A single tryptophan stands out in the binding site of this target, a DUF1871 domain-containing protein from Bacteroidota. The rest of the site mixes methionines and isoleucines with acidic residues and glycine-containing loops. Facing it is an 87-residue minibinder that makes its contacts through two helices. Every structure and binding outcome here comes from computation, not measurement.

Target sequence: MTFSEKKIYDAIDLILWEDWDPIGINDNENIRDEYQGYTPLIFRLKMQGADEVKISKYLFELAWENMGMTSDMEHCRFVAHKIFEI

Starting binder sequence: SNLLSPEEQFEEDIEKVENTFVHATTRILRLFERSKAEIEEQHAGAPEEELMAALRALVAKTEQLLAKAERERKEQKRKAVRKLLSN

Folding the sequences together gives this model.
Amino acid sequence: MTFSEKKIYDAIDLILWEDWDPIGINDNENIRDEYQGYTPLIFRLKMQGADEVKISKYLFELAWENMGMTSDMEHCRFVAHKIFEI
Amino acid sequence: SNLLSPEEQFEEDIEKVENTFVHATTRILRLFERSKAEIEEQHAGAPEEELMAALRALVAKTEQLLAKAERERKEQKRKAVRKLLSN
Repeated sequence: MTFSEKKIYDAIDLILWEDWDPIGINDNENIRDEYQGYTPLIFRLKMQGADEVKISKYLFELAWENMGMTSDMEHCRFVAHKIFEI
Repeated sequence: SNLLSPEEQFEEDIEKVENTFVHATTRILRLFERSKAEIEEQHAGAPEEELMAALRALVAKTEQLLAKAERERKEQKRKAVRKLLSN
């Protein structure tokens, strides 16, 4: 992984914690690692050139399928936009 | 799938909703136990009032998260019913 790619990876890691947070737990640093398993998946999608629509749908599906949380699609689009802009 | 009757699809949808709810609540309770242990360690030697305030806040947050999971469960069941009735 190049230095530039690591910067993108770390930015995604922070966005998933700060902005995505489908469970609503980002006020608790004791469990900061909760979403870090998803970072590689989103990073791969970003590196493949996915658009905001594809990223937002993927975020929605991950929250539902893996965590049992239905996210607001508008929120997923907001998060996807931040990821797309990195 | 297109191989299931509407009633069979409804049963699968409900089973998935129930399994997802169990996973969500199990995850929330695991996060509670981790957070409780961390709070207790962080407050070793601290005034008891500070420890109890932090634990009460954690309990309140956990109850909020469990209530959210229950609301999602109910919403997904309503969606499954609407899907069944549209067939």

Each design below is made from the best design so far and ranked against it. Its substitutions carry forward only if it comes out ahead.

Problem: On binder helix 1, R34 forms a salt bridge with target D33, hydrogen bonds to the backbone of N30 and rests against I31. What is the verdict on R34Y: tighter, looser or the same binding?

Solution: Looser, by prediction. The variant cannot be placed reliably on the target, so its contacts are unknown. A rigid, uncharged ring may fit poorly where the flexible arginine lies.

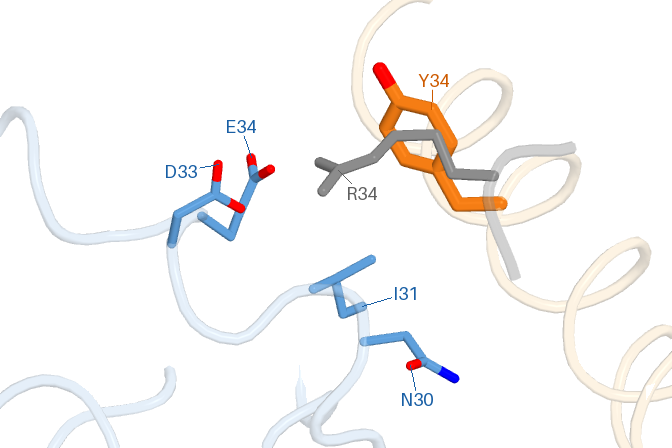
R34Y beside target N30, I31, D33 and E34, with the old side chain in gray, the new one in orange and target residues in blue. Only one of the repeated predictions is pictured each time, with dashes for its possible hydrogen bonds; the discussion ignores those that don't recur across predictions.

Problem: On binder helix 2, E72 lies against target T70 and hydrogen bonds to both its backbone and its side chain. Is E72D likely to reinforce the interaction?

Solution: No, it likely leaves it as is. The shorter aspartate still touches T70 and bonds to its backbone, which may be enough. The side-chain bond goes, as does a bond from binder K68 to target P22.

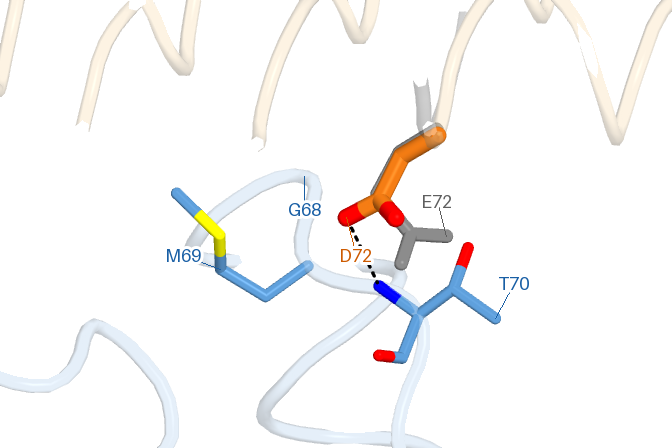
E72D with target G68, M69 and T70.

Problem: Binder T20 touches target W64 and G68, while binder Q76 contacts target W64 and T70. Binder R27 pairs with target E34, bonds to the N66 backbone and leans on M67. What do T20L, R27H and Q76Y together do to binding?

Solution: They are predicted to weaken it, and no dependable pose emerges. Histidine is short and mostly neutral, so it probably cannot replace the arginine's salt bridge, though any of the three could be responsible.

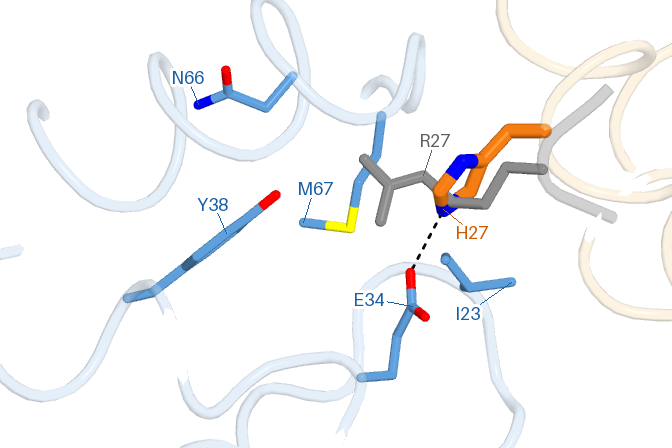
R27H among target I23, E34, Y38, N66 and M67.

Problem: Binder T20, on helix 1, sits against target W64 and G68. Does binding get worse or better with T20A alone?

Solution: Better, the prediction says, and T20A carries forward. Alanine keeps the W64 contact, and binder A24 now meets target G68, although binder K16 loses its salt bridge to target E65. Removing threonine's branch may let the helix settle closer, and alanine also favors helical structure.

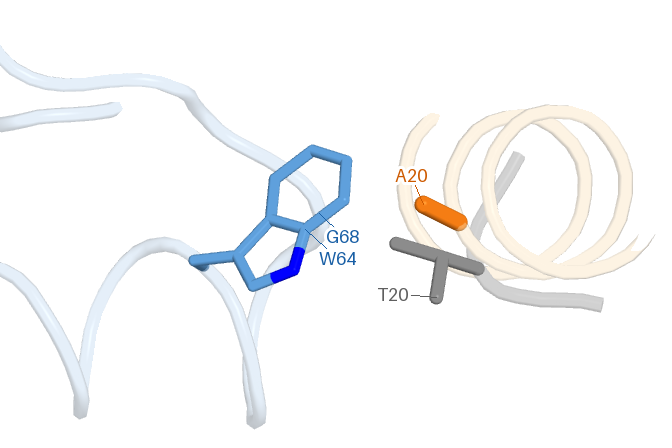
T20A next to target W64 and G68.

Problem: Binder Q42 hydrogen bonds to target N30, and binder E72 to the target's T70 backbone. Binder K68 bonds to the target's P22 backbone and lies along M69. How does a design with Q42A, K68F and E72Y fare against the best design so far?

Solution: It fares far worse in the prediction, with no credible placement. Trading flexible hydrogen-bonding side chains for two rings and a methyl group may cost both bonds and fit, but the effects cannot be separated.

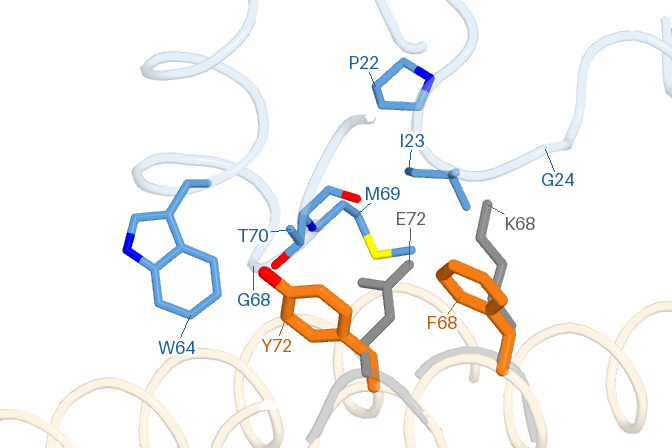
K68F and E72Y laid onto the earlier design's pose, near target P22, I23, M69 and T70.

Problem: Binder A24 touches target G68, binder K68 contacts target P22 and M69, and binder Q76 now only grazes target T70. How does the combination A24M, K68L and Q76F rate?

Solution: Very harmful to predicted binding. The pose is uncertain, so any explanation is tentative. One candidate is methionine crowding the spot where alanine meets the target's glycine.

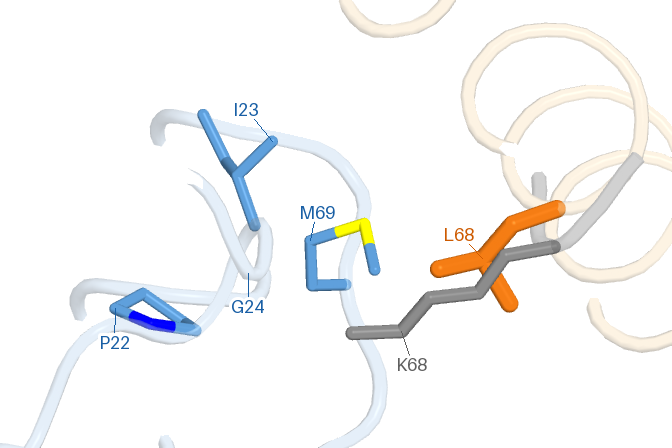
K68L with target P22, I23, G24 and M69.

Problem: Binder R27 contacts target I23, E34, N66 and M67. On helix 2, binder K61 pairs with target D27 and bonds to the G24 backbone, while binder K68 reaches target P22 and M69. Is binding tighter, looser or the same with R27L, K61N and K68Y?

Solution: Much looser, as computed, with no trustworthy pose. Three positive charges disappear opposite an acidic site, which plausibly hurts, although they need not matter equally.

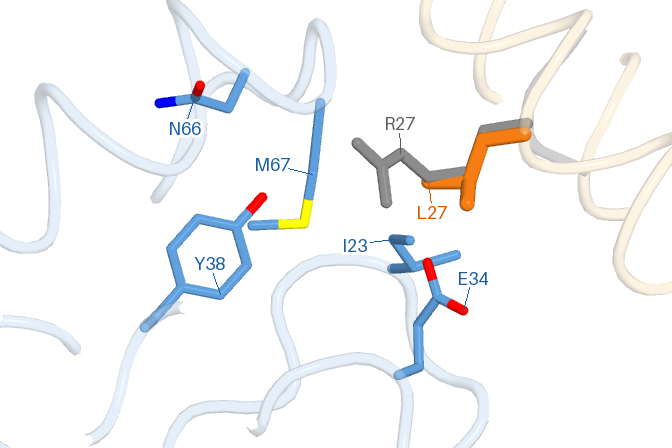
R27L among target I23, E34, Y38, N66 and M67.

Problem: Binder K68 donates a hydrogen bond to the target's P22 backbone and rests on M69. Is K68R likely to reinforce the interaction?

Solution: No, predicted binding stays about the same, and lysine remains. Arginine keeps both contacts and adds a bond to the backbone of target I23. The added bond may only repay the cost of displacing water.

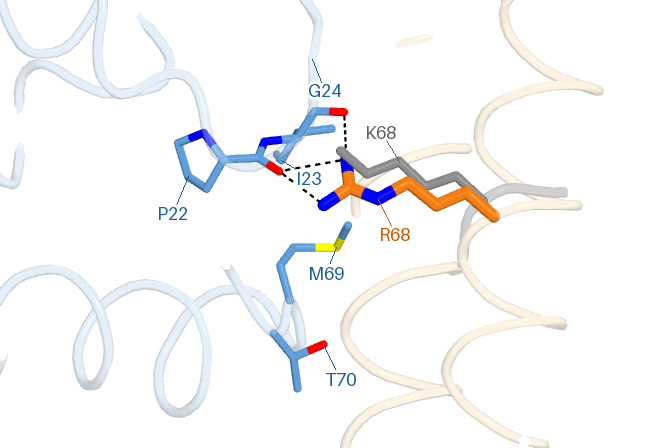
K68R beside target P22, I23, G24, M69 and T70.

Problem: Binder L31 nestles against target I25, I31 and E34, one helical turn from binder R27 and its salt bridge to that same E34. Binder Q76 skims target T70. What do R27L, L31F and Q76N do to binding?

Solution: They weaken predicted binding sharply and leave the pose unresolved. Every design so far that replaces R27 has lost ground, which suggests that it matters, but phenylalanine could also overfill the leucine's space.

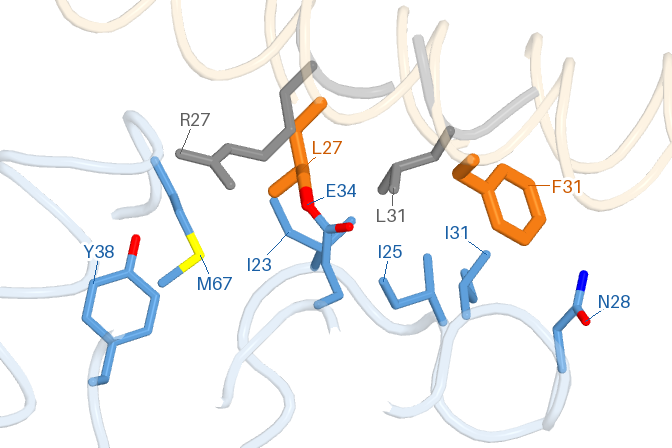
R27L and L31F with target I23, I25, I31, E34 and M67.

Problem: Binder A24 meets target G68, binder R30 forms a salt bridge with target E34, and binder L65 sits on target I23. Does binding get worse or better with A24M, R30N and L65Y?

Solution: Much worse, most likely, and the modelled complex is too uncertain to read. Two packing residues grow while a charge pair is removed, so crowding and lost attraction are both possible causes.

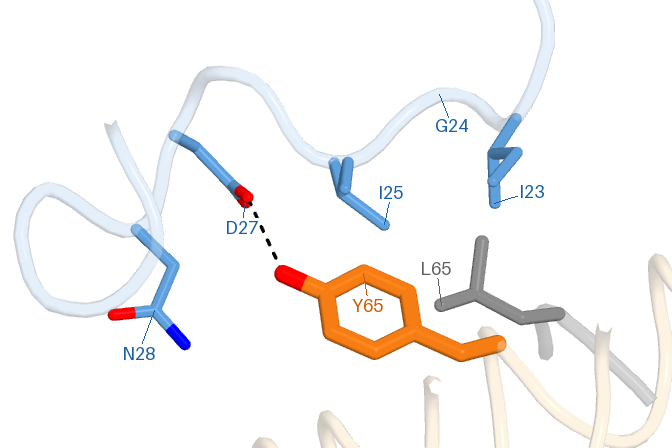
L65Y near target I23, G24, I25, D27 and N28.

Problem: In the best design so far, binder E72 holds target T70 only through a hydrogen bond to its backbone. How does E72Q fare by comparison?

Solution: It is predicted to fare far better, and E72Q carries forward. Glutamine bonds to both the backbone and the side chain of T70 and fits against it. Binder A20 also gains contact with target G68, and binder Q76 with target T70. Glutamine keeps glutamate's reach but can donate hydrogen bonds and brings no negative charge to an acidic target. That may explain why aspartate, still charged, offers no such gain.

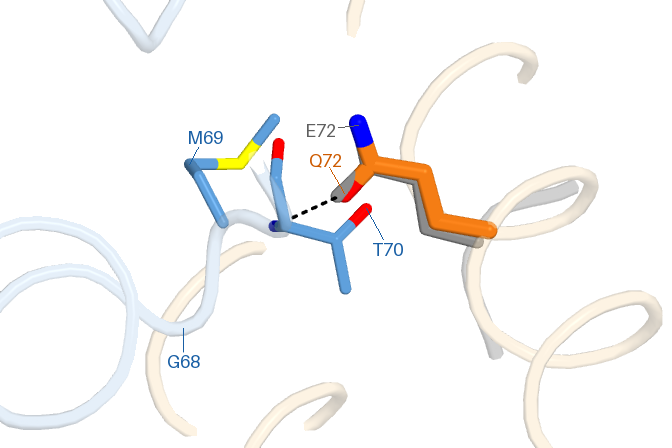
E72Q with target G68, M69 and T70.

Problem: Binder K68 now bonds to the backbones of target P22 and I23 while lying along M69. How does K68M rate as a modification?

Solution: Neutral, by prediction, so it is not kept. Methionine retains the M69 contact and gives up both hydrogen bonds. A long, flexible side chain seems to matter more here than a charged tip.

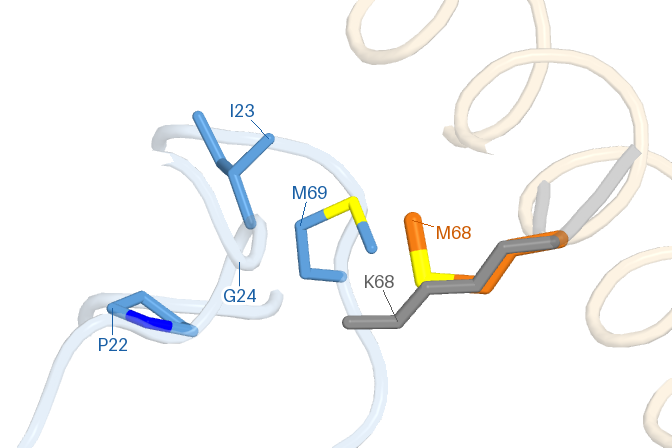
K68M beside target P22, I23, G24 and M69.

Problem: Binder K61 has a salt bridge to target D27 and a hydrogen bond to the G24 backbone. What is the verdict on K61S: tighter, looser or the same?

Solution: About the same, as modelled, and K61 stays. Serine makes no lasting contact with the target, while binder L65 picks up target G24. The lysine's polar contacts may be worth little because water competes for them.

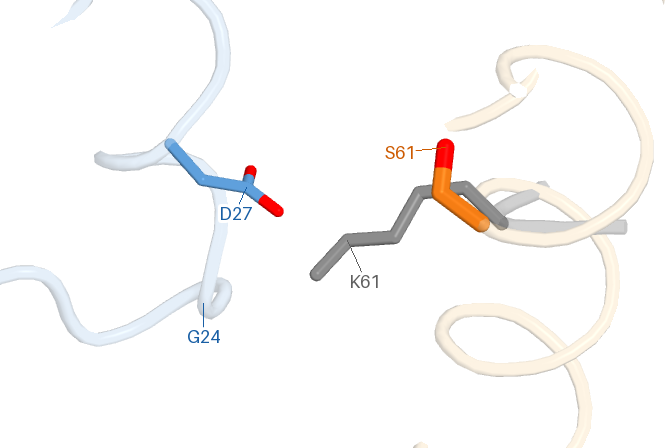
K61S with target G24 and D27.

Problem: Along helix 1, binder K16 brushes target W64, binder H23 brushes target M67 and G68, and binder E38 rests on target N30. Are K16R, H23S and E38T likely to reinforce the interaction?

Solution: No, they are expected to leave it as is, and none is kept. R16 only skims target W64 and E65, S23 skims target N66, M67 and G68, and T38 keeps the N30 contact. Light contacts appear to be exchanged for equally light ones.

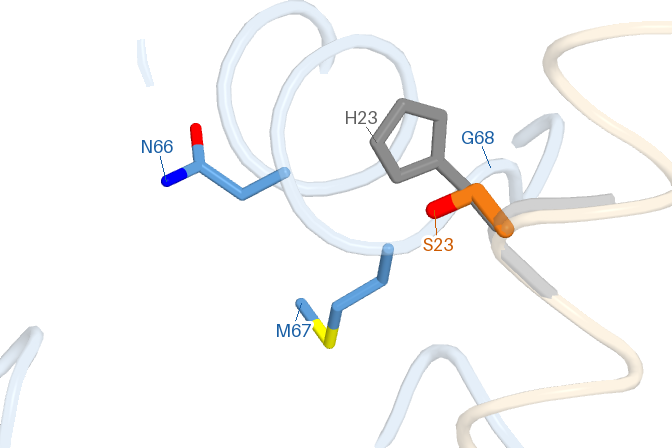
H23S near target N66, M67 and G68.

Problem: Binder H23 hardly reaches target M67 and G68. Binder R34 touches target I31 and pairs with D33, and binder E38 lies on target N30. What do H23I, R34V and E38R do to binding?

Solution: They strengthen predicted binding, and all three carry forward. The new isoleucine sits against target M67 and G68. Valine keeps the I31 contact without the salt bridge, and arginine both touches N30 and bonds to its backbone. Better nonpolar packing and the removal of an acidic residue could each help, but no single substitution can take the credit.

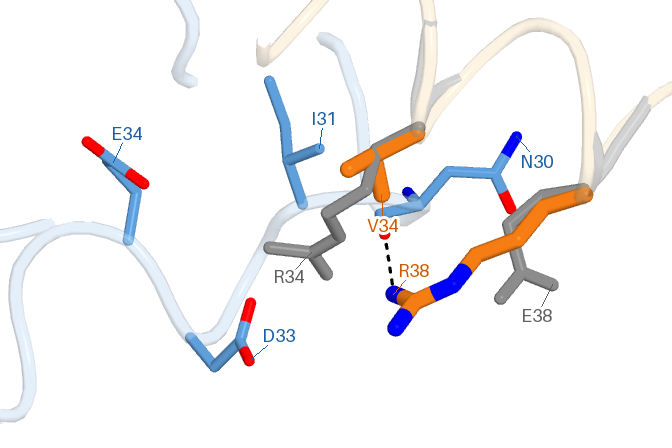
R34V and E38R with target N30, I31, D33 and E34.

Problem: In this new background, binder K68 still contacts target P22, I23 and M69. Does binding get worse or better with K68R now?

Solution: Most likely neither, so lysine stays. In the model, arginine reproduces the same backbone bonds and the same M69 contact, suggesting that the two long, basic residues are interchangeable here.

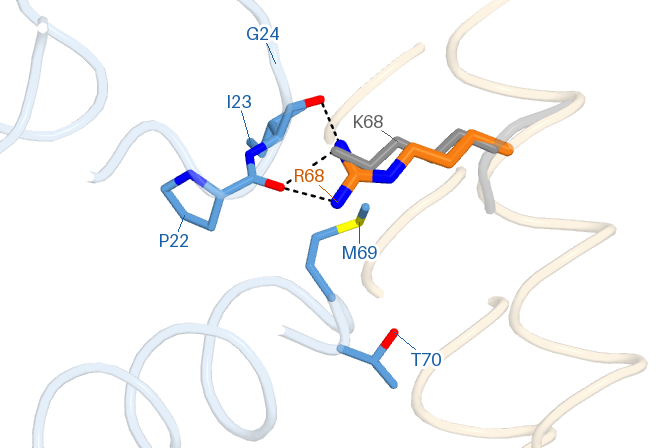
K68R among target P22, I23, G24, M69 and T70.

Problem: Binder A24, on helix 1, lies against G68 in a target loop. How does A24D fare against the best design so far?

Solution: It fares far worse in the prediction. Aspartate makes only glancing contact with target M67, G68 and M69, and binder K68 loses its bond to target I23. A close approach to glycine probably leaves neither room nor water for a charged group.

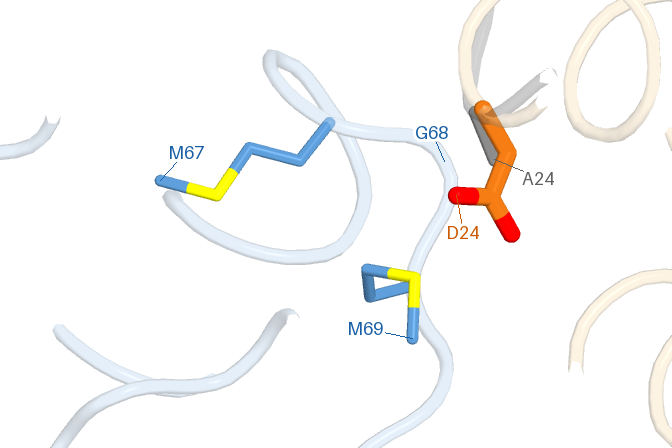
A24D beside target M67, G68 and M69.

Problem: Binder I23 covers target M67 and G68, binder A24 also meets G68, and binder L31 contacts target I25, I31 and E34. How does the combination I23A, A24S and L31V rate?

Solution: Very harmful, according to the prediction. A23 scarcely reaches the target, V31 loses target E34, and binder K68 loses its contacts with target P22, I23 and M69. There are gains too: S24 touches target G68 and M69 and makes a backbone-to-backbone bond with M67, binder I28 meets target M69, and binder R38 pairs with target D33. These apparently cannot make up for the lost packing, though the three substitutions are not tested separately.

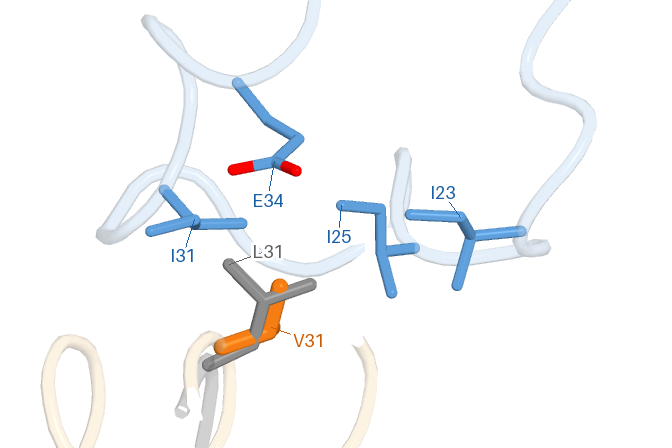
L31V with target I23, I25, I31 and E34.

Problem: Binder R38 lies against target N30 and hydrogen bonds to its backbone. Is binding tighter, looser or the same with R38M?

Solution: The same, by prediction, and arginine stays. Methionine still touches N30 but makes no hydrogen bond, and binder V34 loses contact with target I31. Neither the bond nor the positive charge appears essential.

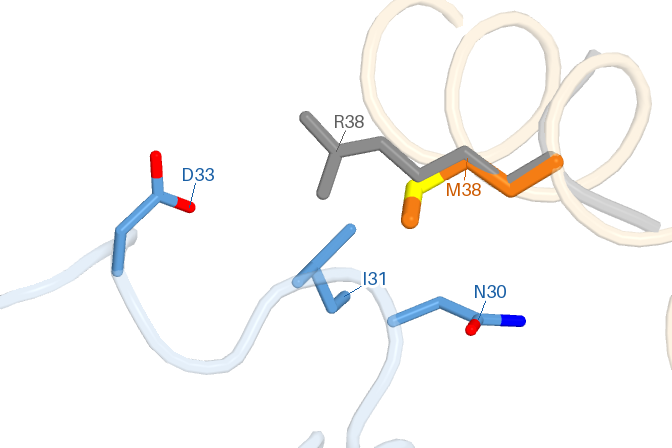
R38M near target N30, I31 and D33.

The best design overall carries T20A, H23I, R34V, E38R and E72Q. It is predicted to bind far better than the start, and its interface is modelled with confidence.

Final binder sequence: SNLLSPEEQFEEDIEKVENAFVIATTRILRLFEVSKARIEEQHAGAPEEELMAALRALVAKTEQLLAKAERQRKEQKRKAVRKLLSN

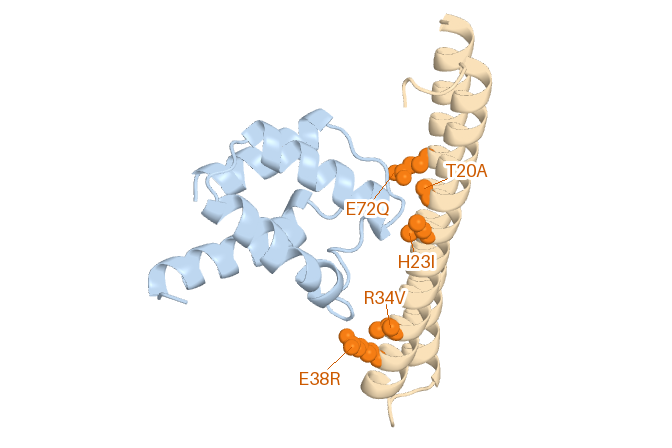
The whole final complex, with the target in pale blue, the binder in pale orange and side chains that differ from the start as orange spheres.

Against this target, the predictions favor a close fit along the stretch from W64 to T70. On the binder, that means alanines at 20 and 24, facing target W64 and G68, and a neutral glutamine at 72 to hydrogen bond with target T70. The alanine at 20 and the glutamine each bring a gain on their own. Isoleucine at binder position 23 covers target M67 and G68, although its support comes only from combined substitutions.

Further along helix 1, the favored design keeps R27 and R30 paired with target E34, and binder L31 against target I25 and I31. On helix 2, it keeps L65 against target I23. Every design that replaces one of these ranks lower, always with other substitutions alongside. Other binder positions look more forgiving: 61 accepts serine, 38 accepts arginine or methionine, and 68 accepts lysine, arginine or methionine, all long enough to reach target M69.

The clearest things to avoid in the binder are aspartate at 24, tyrosine at 34 and an acidic residue in place of glutamine at 72. The predictions also disfavor adding several bulky side chains at once, or trimming the nonpolar ones at 23 and 31 alongside a serine at 24.